User: The target is a carboxymuconolactone decarboxylase-like domain-containing protein.

Target sequence: MPTVSPPAEPEADPRVKAVFDDIRATRGSDFINNFWLYLAFDADLLVATWAEVKAVMAAPSALDPKVKEMIYAAVSAANGCDYCVHSHLAAARAKGMSQAEQADLFRVMALAGKTNHLANAIRPPVDAAFVQGVETRGERDR

Starting minibinder sequence: GDLTEDEALAAMVDQARERGASEGSVDQYKKRFRKVMRKGGKKQLRWAATMFEDPLRDSGFEAFADVAKVLRKAARKSNKKDKDDDDFFDFFF

Predicted complex (target, then binder):
Amino acid sequence: MPTVSPPAEPEADPRVKAVFDDIRATRGSDFINNFWLYLAFDADLLVATWAEVKAVMAAPSALDPKVKEMIYAAVSAANGCDYCVHSHLAAARAKGMSQAEQADLFRVMALAGKTNHLANAIRPPVDAAFVQGVETRGERDR
Amino acid sequence: GDLTEDEALAAMVDQARERGASEGSVDQYKKRFRKVMRKGGKKQLRWAATMFEDPLRDSGFEAFADVAKVLRKAARKSNKKDKDDDDFFDFFF
Repeated sequence: MPTVSPPAEPEADPRVKAVFDDIRATRGSDFINNFWLYLAFDADLLVATWAEVKAVMAAPSALDPKVKEMIYAAVSAANGCDYCVHSHLAAARAKGMSQAEQADLFRVMALAGKTNHLANAIRPPVDAAFVQGVETRGERDR
Repeated sequence: GDLTEDEALAAMVDQARERGASEGSVDQYKKRFRKVMRKGGKKQLRWAATMFEDPLRDSGFEAFADVAKVLRKAARKSNKKDKDDDDFFDFFF
């Protein structure tokens, strides 16, 4: 059961229409998925959220688009967002993620879950070697 | 002035690389530009122009704005029929 209702006529609000037009242009499709339809219950939140998604996921960037979608899917799984896992795995496949790459993604996700739980339980101190450029230089300057 | 398609695309690629974009990121824009110039109707050309303009909220992407101008000019001249809903640019979110 959704916790909000989408607007009956979302594009009657010109701010919502501008965002939906931009989503269509960015996708090359008239399809607006449920996340955006329901988020349109608040135009301010819709506008801000789309601007960030576009800036991070669609603009030219140092990471390949496939890699960003795979990271997004992994974070989504760790946060327990089923909708987001489906969405971003589909996006990763569209951007060239193979079945073998998806399996490796899942192996990395599962391993990280395990070792994170162990590290949080053990609480090892952070090794100086991991911060060497900062702490080593500070100690050397003494 | 009048940039050719090839000149605008080359300047865009150079600017993206200078700004640290990966080859996969650059290829996404190149593929979209090439596909829409060859196969897109007015709607797809206008959509592509908007796509190239909106990553340029940061003033450092001026060559992308020049590509968007080429696309809008092509949209005004196009007689091609628009494509139906097929995720023409292969971008999902």

All structures and binding effects here are computed predictions, not measurements.

What does Y29V+R57M+F91W do to the binder?

Expert: Predicted affinity falls sharply, so the start remains the reference. Binder Y29 originally hydrogen-bonds to the backbone of target A58 and rests on P60, while binder F91 lies against target T26, R27, M57 and A58. Binder R57 has no stable partner. The variant cannot be placed reliably, leaving its contacts and each mutation's share of the loss unknown.

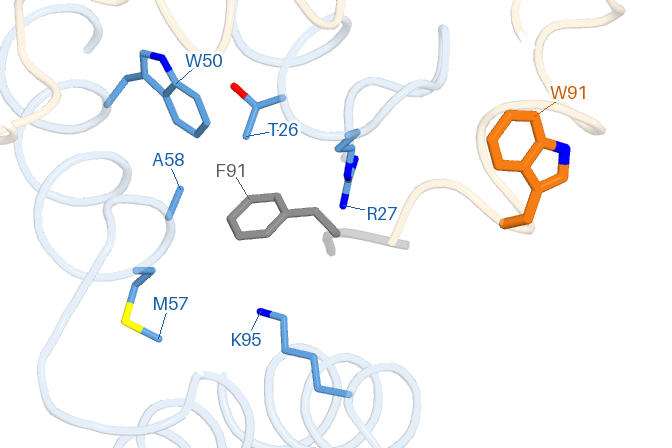
F91W is overlaid on the reference pose near target T26, R27 and M57, with the old side chain gray, the new one orange and target residues blue. The close-ups each come from a single predicted structure, whose polar contacts are dashed; a bond that most other predictions lack is treated as absent in the text.

User: How about G20M+Y29M?

Expert: This is a much poorer predicted binder. Loop residue G20 of the binder only grazes target S61 and A62. Methionine could restrict that loop, and at binder position 29 it removes the hydrogen-bonding hydroxyl, but there is no dependable pose to check either idea.

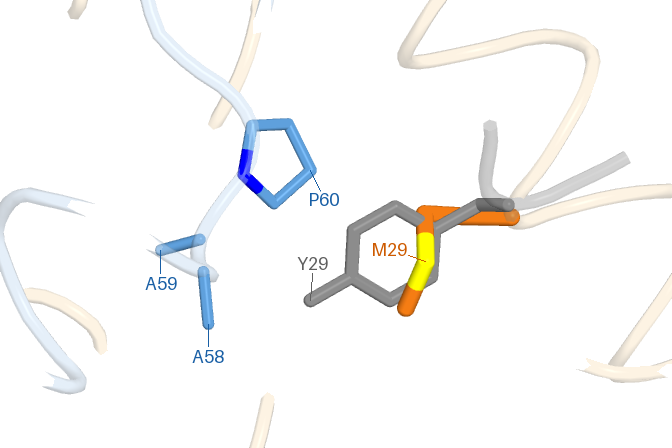
Y29M is shown beside target A58, A59 and P60.

User: What happens with A21E alone?

Expert: Predicted affinity falls steeply. In the reference, binder A21 sits in a loop against target P60. The variant has no clear placement, but a long, charged side chain plausibly fits badly where a methyl group meets a nonpolar proline ring.

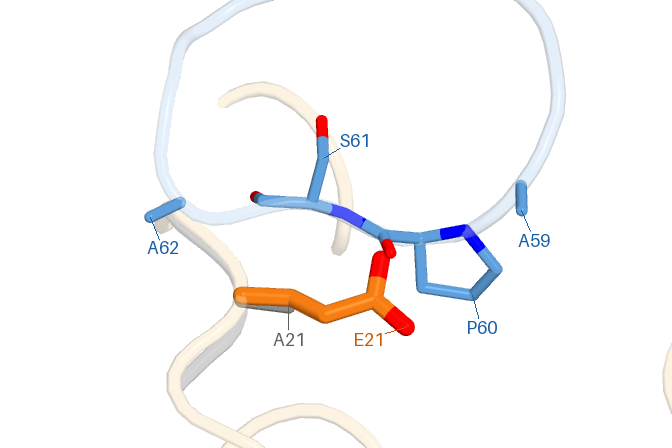
A21E is overlaid on the reference pose near target P60, S61 and A62.

User: And Y29V+F88H?

Expert: The design is a far poorer predicted binder, with no trustworthy pose. Valine cannot reproduce the side-chain hydrogen bond from binder Y29 to target A58, and histidine puts a more polar ring where binder F88 lies on target G28. Either could contribute.

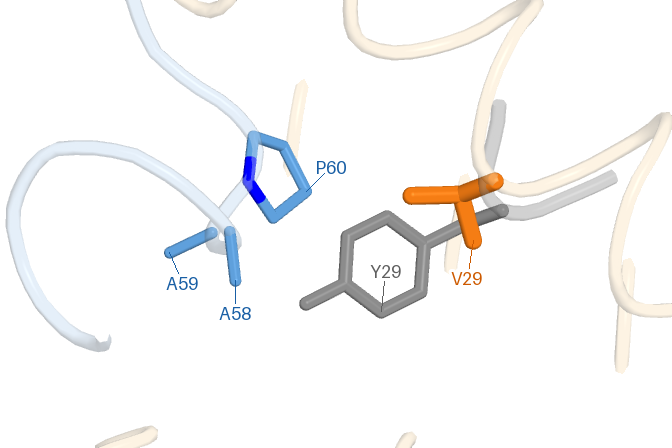
Y29V appears with target A58, A59 and P60.

User: What does M51N+F93L give?

Expert: Predicted affinity falls. M51, in the binder's third helix, touches target T26, and the binder's last residue, F93, nestles among target W36, V53, Y72 and H88. Both replacements offer less nonpolar surface, a possible cause, though the new arrangement is uncertain.

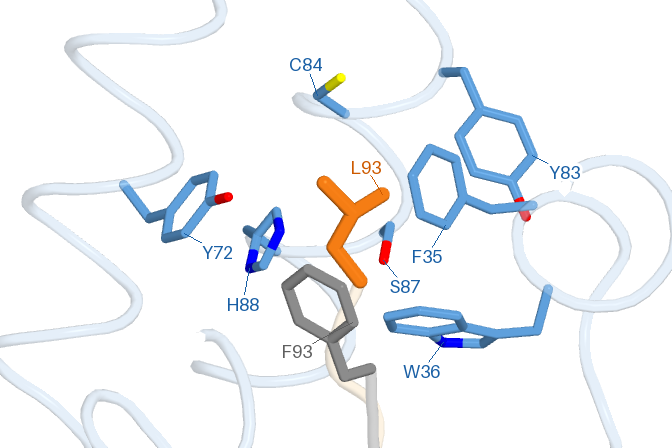
F93L is drawn among target W36, Y72 and H88.

User: What about W47A?

Expert: It makes a poorer predicted binder. From the third helix, binder W47 spreads across target R24, A25, G28, S29 and D30. The variant's contacts are unresolved, but alanine is presumably too small to cover this helix end and loop.

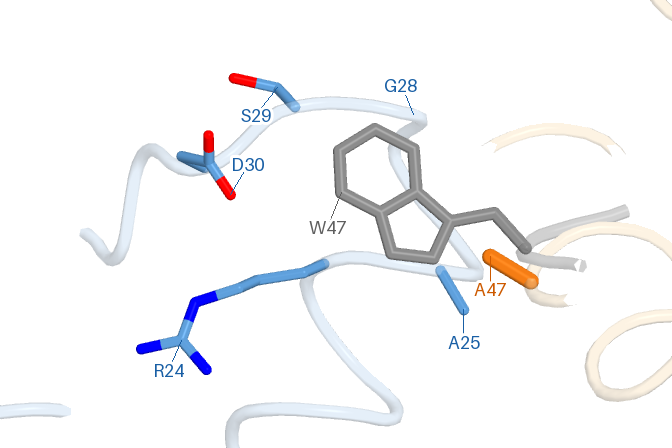
W47A is overlaid on the reference pose beside target R24, A25, G28, S29 and D30.

User: How does D54N+F93I compare?

Expert: Predicted affinity is essentially unchanged, and neither mutation is kept. Binder residue 54 only brushes target K54 in both forms. Binder I93 retains phenylalanine's contacts with target W36, V53, Y72 and H88, while its backbone hydrogen bonding moves from target R27 and W36 to N33. An aromatic ring seems dispensable here.

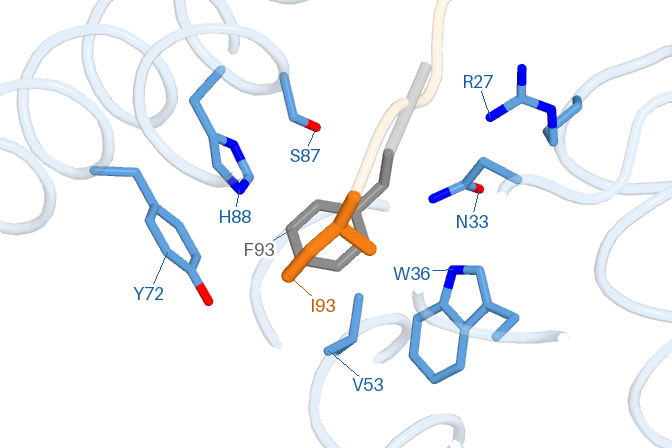
F93I is shown with target N33, W36, V53, Y72 and H88.

User: What is the effect of Y29K+F92E?

Expert: The result is a poorer predicted binder that cannot be positioned with confidence. Both mutations put charge at nonpolar contacts: binder Y29 meets target P60, and binder F92 meets target A91 and A94. Burying either charge could be costly.

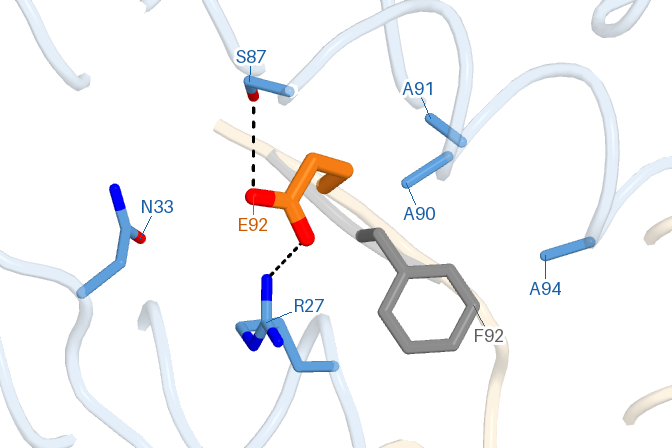
F92E appears near target A90, A91 and A94.

User: And Y29I by itself?

Expert: Predicted affinity falls, so the start is still the reference. No reliable pose emerges, but this mutation isolates position 29 in the binder's second helix. Isoleucine lacks the hydroxyl for bonding to target A58, and its branching near the backbone may suit the helix or target P60 less well.

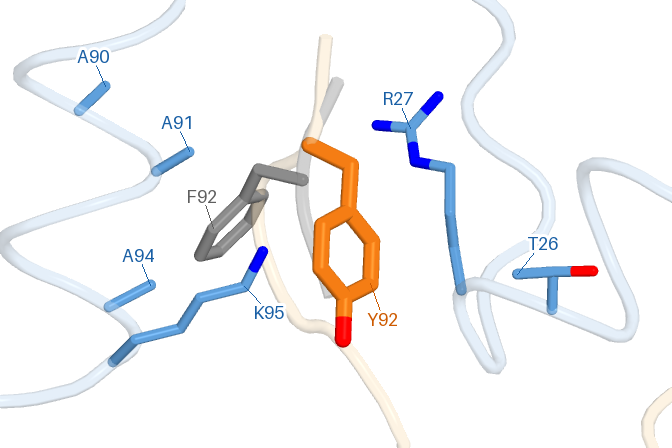
Y29I is drawn beside target A58, A59 and P60.

User: What comes of A21S+W47I+F92Y?

Expert: Predicted affinity falls a long way, and the binding geometry is unclear. The binder gains hydroxyls at position 21, which faces target P60, and position 92, which faces target A91 and A94. It also loses the broad W47 ring. These effects cannot be separated.

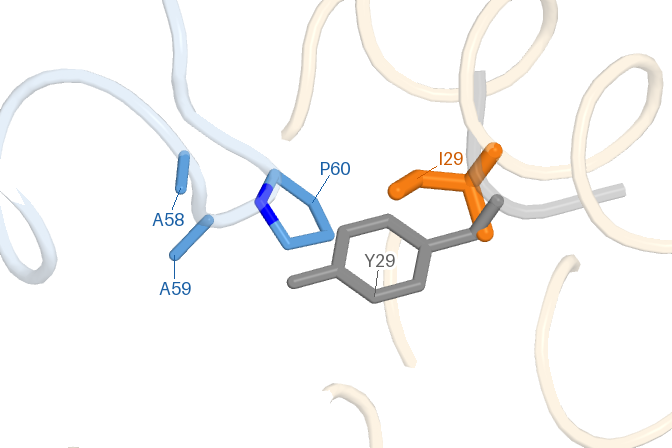
F92Y is shown near target A91, A94 and K95.

User: How does D85E fare?

Expert: Predicted affinity rises, and this design becomes the reference. In the binder's tail, D85 touches target D30 and hydrogen-bonds to its backbone despite their shared negative charge. E85 gives up both contacts but stays near that charge. Elsewhere, binder R32 and S22 gain hydrogen bonds to the backbones of target A25 and S61, respectively, while binder F89 leaves target G28. The local contacts do not explain the gain, though the wider adjustment might.

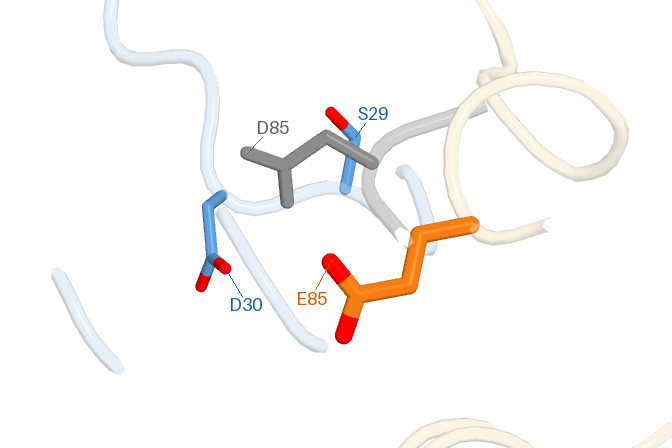
D85E appears beside target S29 and D30.

User: What does E23Y+G24R+F93M do on top of that?

Expert: It yields a poorer predicted binder and is dropped. At the start of the binder's second helix, G24 makes a backbone hydrogen bond to target D64, whereas R24 merely leans on it. Binder Y23 loses glutamate's faint contact with D64, and neighboring S22 loses bonds to the target backbone at S61 and D64. Binder M93 keeps target V53 but not H88. Disturbed hydrogen bonding is a plausible cause, though the tail may contribute.

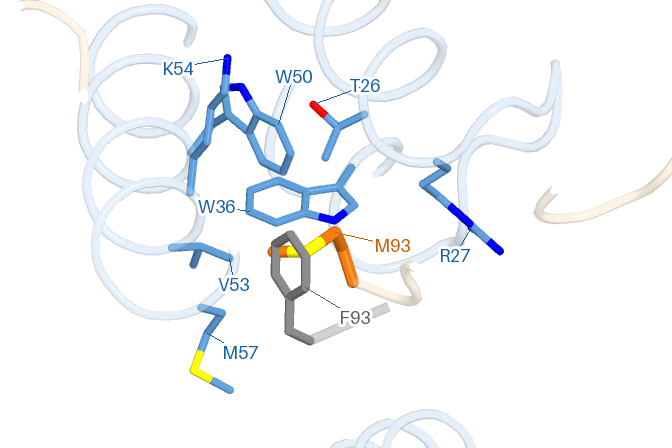
F93M is drawn with target W36, V53 and M57.

User: What about D54N+P55F+S59Y?

Expert: This is a much better predicted binder, and all three mutations enter the reference. They lie in the binder's third helix. Where P55 hardly reaches target K54, F55 lies against K54, A59 and P60. Binder S59 has no lasting contact, but Y59 covers target A55 and A59 and hydrogen-bonds to the A55 backbone. Binder residue 54 trades a backbone hydrogen bond to target K54 for a bond to target D22.

The rings probably fill space over a largely nonpolar surface, and removing proline may steady the helix. D54N also appears in an earlier neutral pair, which points toward the aromatics, but no mutation is isolated.

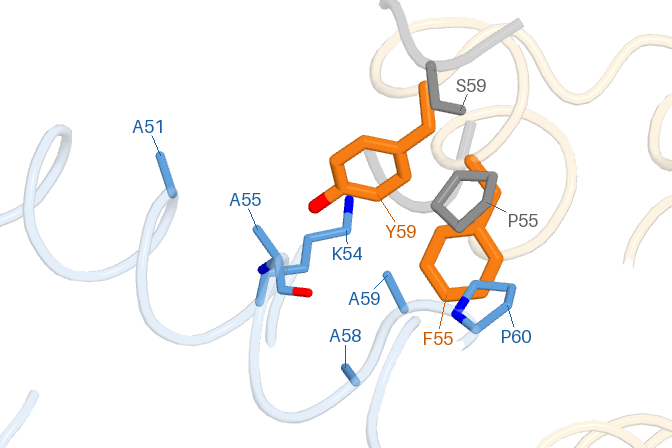
P55F and S59Y are shown against target K54, A55, A59 and P60.

User: And S25W+R57N+D58G?

Expert: Predicted affinity falls heavily, so the reference stands. Binder S25 hydrogen-bonds to the backbone of target S61. W25 instead bonds to the backbones of target A58 and A59 and presses on A59, P60 and P65, while binder Y29 and F64 lose P60, suggesting that tryptophan crowds them out. Binder N57 and G58 make no steady contacts, which removes two like-charge pairings but also the salt bridge from binder D58 to target K54. Glycine may weaken the helix too.

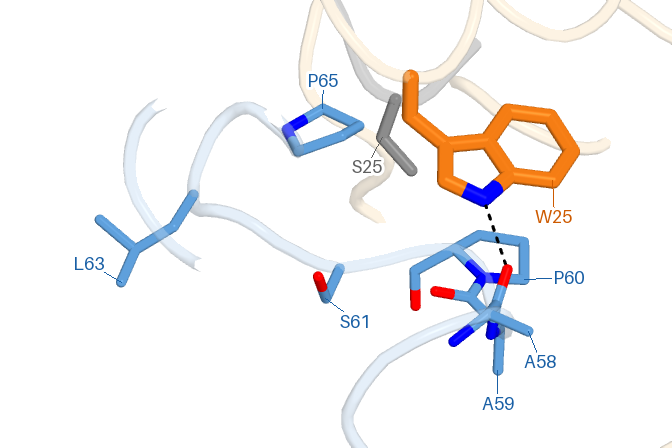
S25W appears among target A59, P60, S61 and P65.

User: What happens with A21T+F91Y?

Expert: Predicted affinity holds about level, and the pair is not carried forward. Binder T21 rests on target P60 as alanine does. Binder Y91 keeps target R27, adds a backbone hydrogen bond to it and reaches T26 and K95. Binder S22 also gains bonds to the target backbone, yet these extra contacts bring no clear benefit.

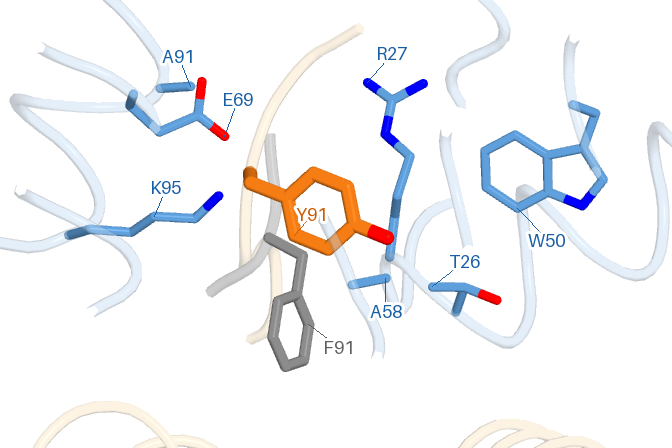
F91Y is drawn near target T26, R27 and K95.

User: How does Y29M+F93T do?

Expert: It is a better predicted binder and becomes the reference. Binder M29 stays on target P60 but loses tyrosine's hydrogen bonds to target A58 and A59. Binder T93 gives up target V53 and moves its backbone hydrogen bond from target S87 to R27. These contacts do not readily explain the rise. Y29M also occurs in the much poorer design with G20M, so either G20M drives that loss or the surroundings matter, perhaps because binder F55 and Y59 now cover the same target loop.

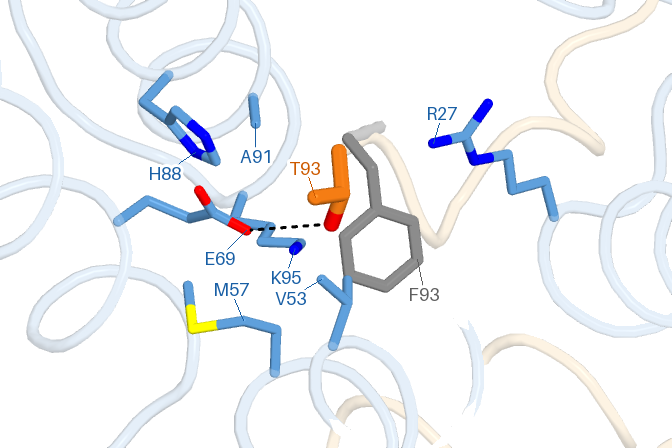
F93T is shown with target R27, V53 and H88.

User: Which design is best overall?

Expert: That latest reference, Y29M+D54N+P55F+S59Y+D85E+F93T, is a far better predicted binder than the start and has a confidently modelled interface.

Its sequence is: GDLTEDEALAAMVDQARERGASEGSVDQMKKRFRKVMRKGGKKQLRWAATMFENFLRDYGFEAFADVAKVLRKAARKSNKKDKDEDDFFDFFT

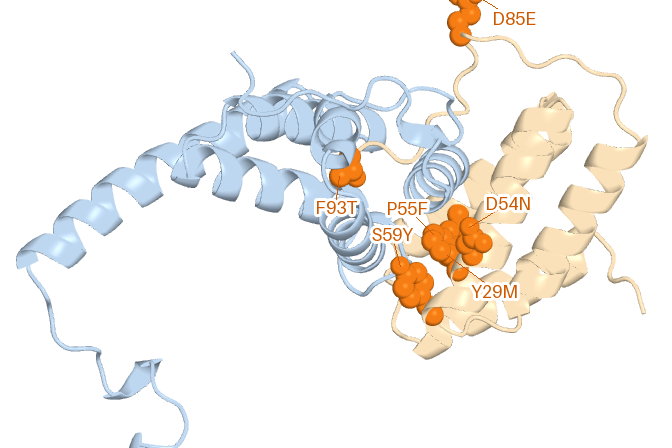
The whole final complex shows the target in pale blue and the binder in pale orange, with side chains that differ from the start as orange spheres.

User: What does this target want from a binder?

Expert: The predictions favor nonpolar cover around target A55, A59 and P60. Aromatics at binder positions 55 and 59, favored as a set with N54, supply it alongside F61 and F64. Binder position 21 suits a small, uncharged side chain such as alanine or threonine. Position 29 takes tyrosine or, in the final setting, methionine, while designs with valine, isoleucine or lysine there fare worse.

Polar contacts border this patch. The best design keeps small binder residues S22, G24 and S25 hydrogen-bonded to target S61 and D64, and pairs binder N54 with target D22 and binder D58 with target K54. Over target R24 to D30, the predictions favor the broad ring of binder W47. The binder's tail is less clear-cut: glutamate is preferred to aspartate at 85, and position 93 need not be aromatic.

The clearest things to avoid are glutamate at binder position 21, isoleucine at 29 and alanine at 47. Bulk at 24 or 25 and loss of the D58 salt bridge also look unfavorable, though that evidence comes only from combined mutations.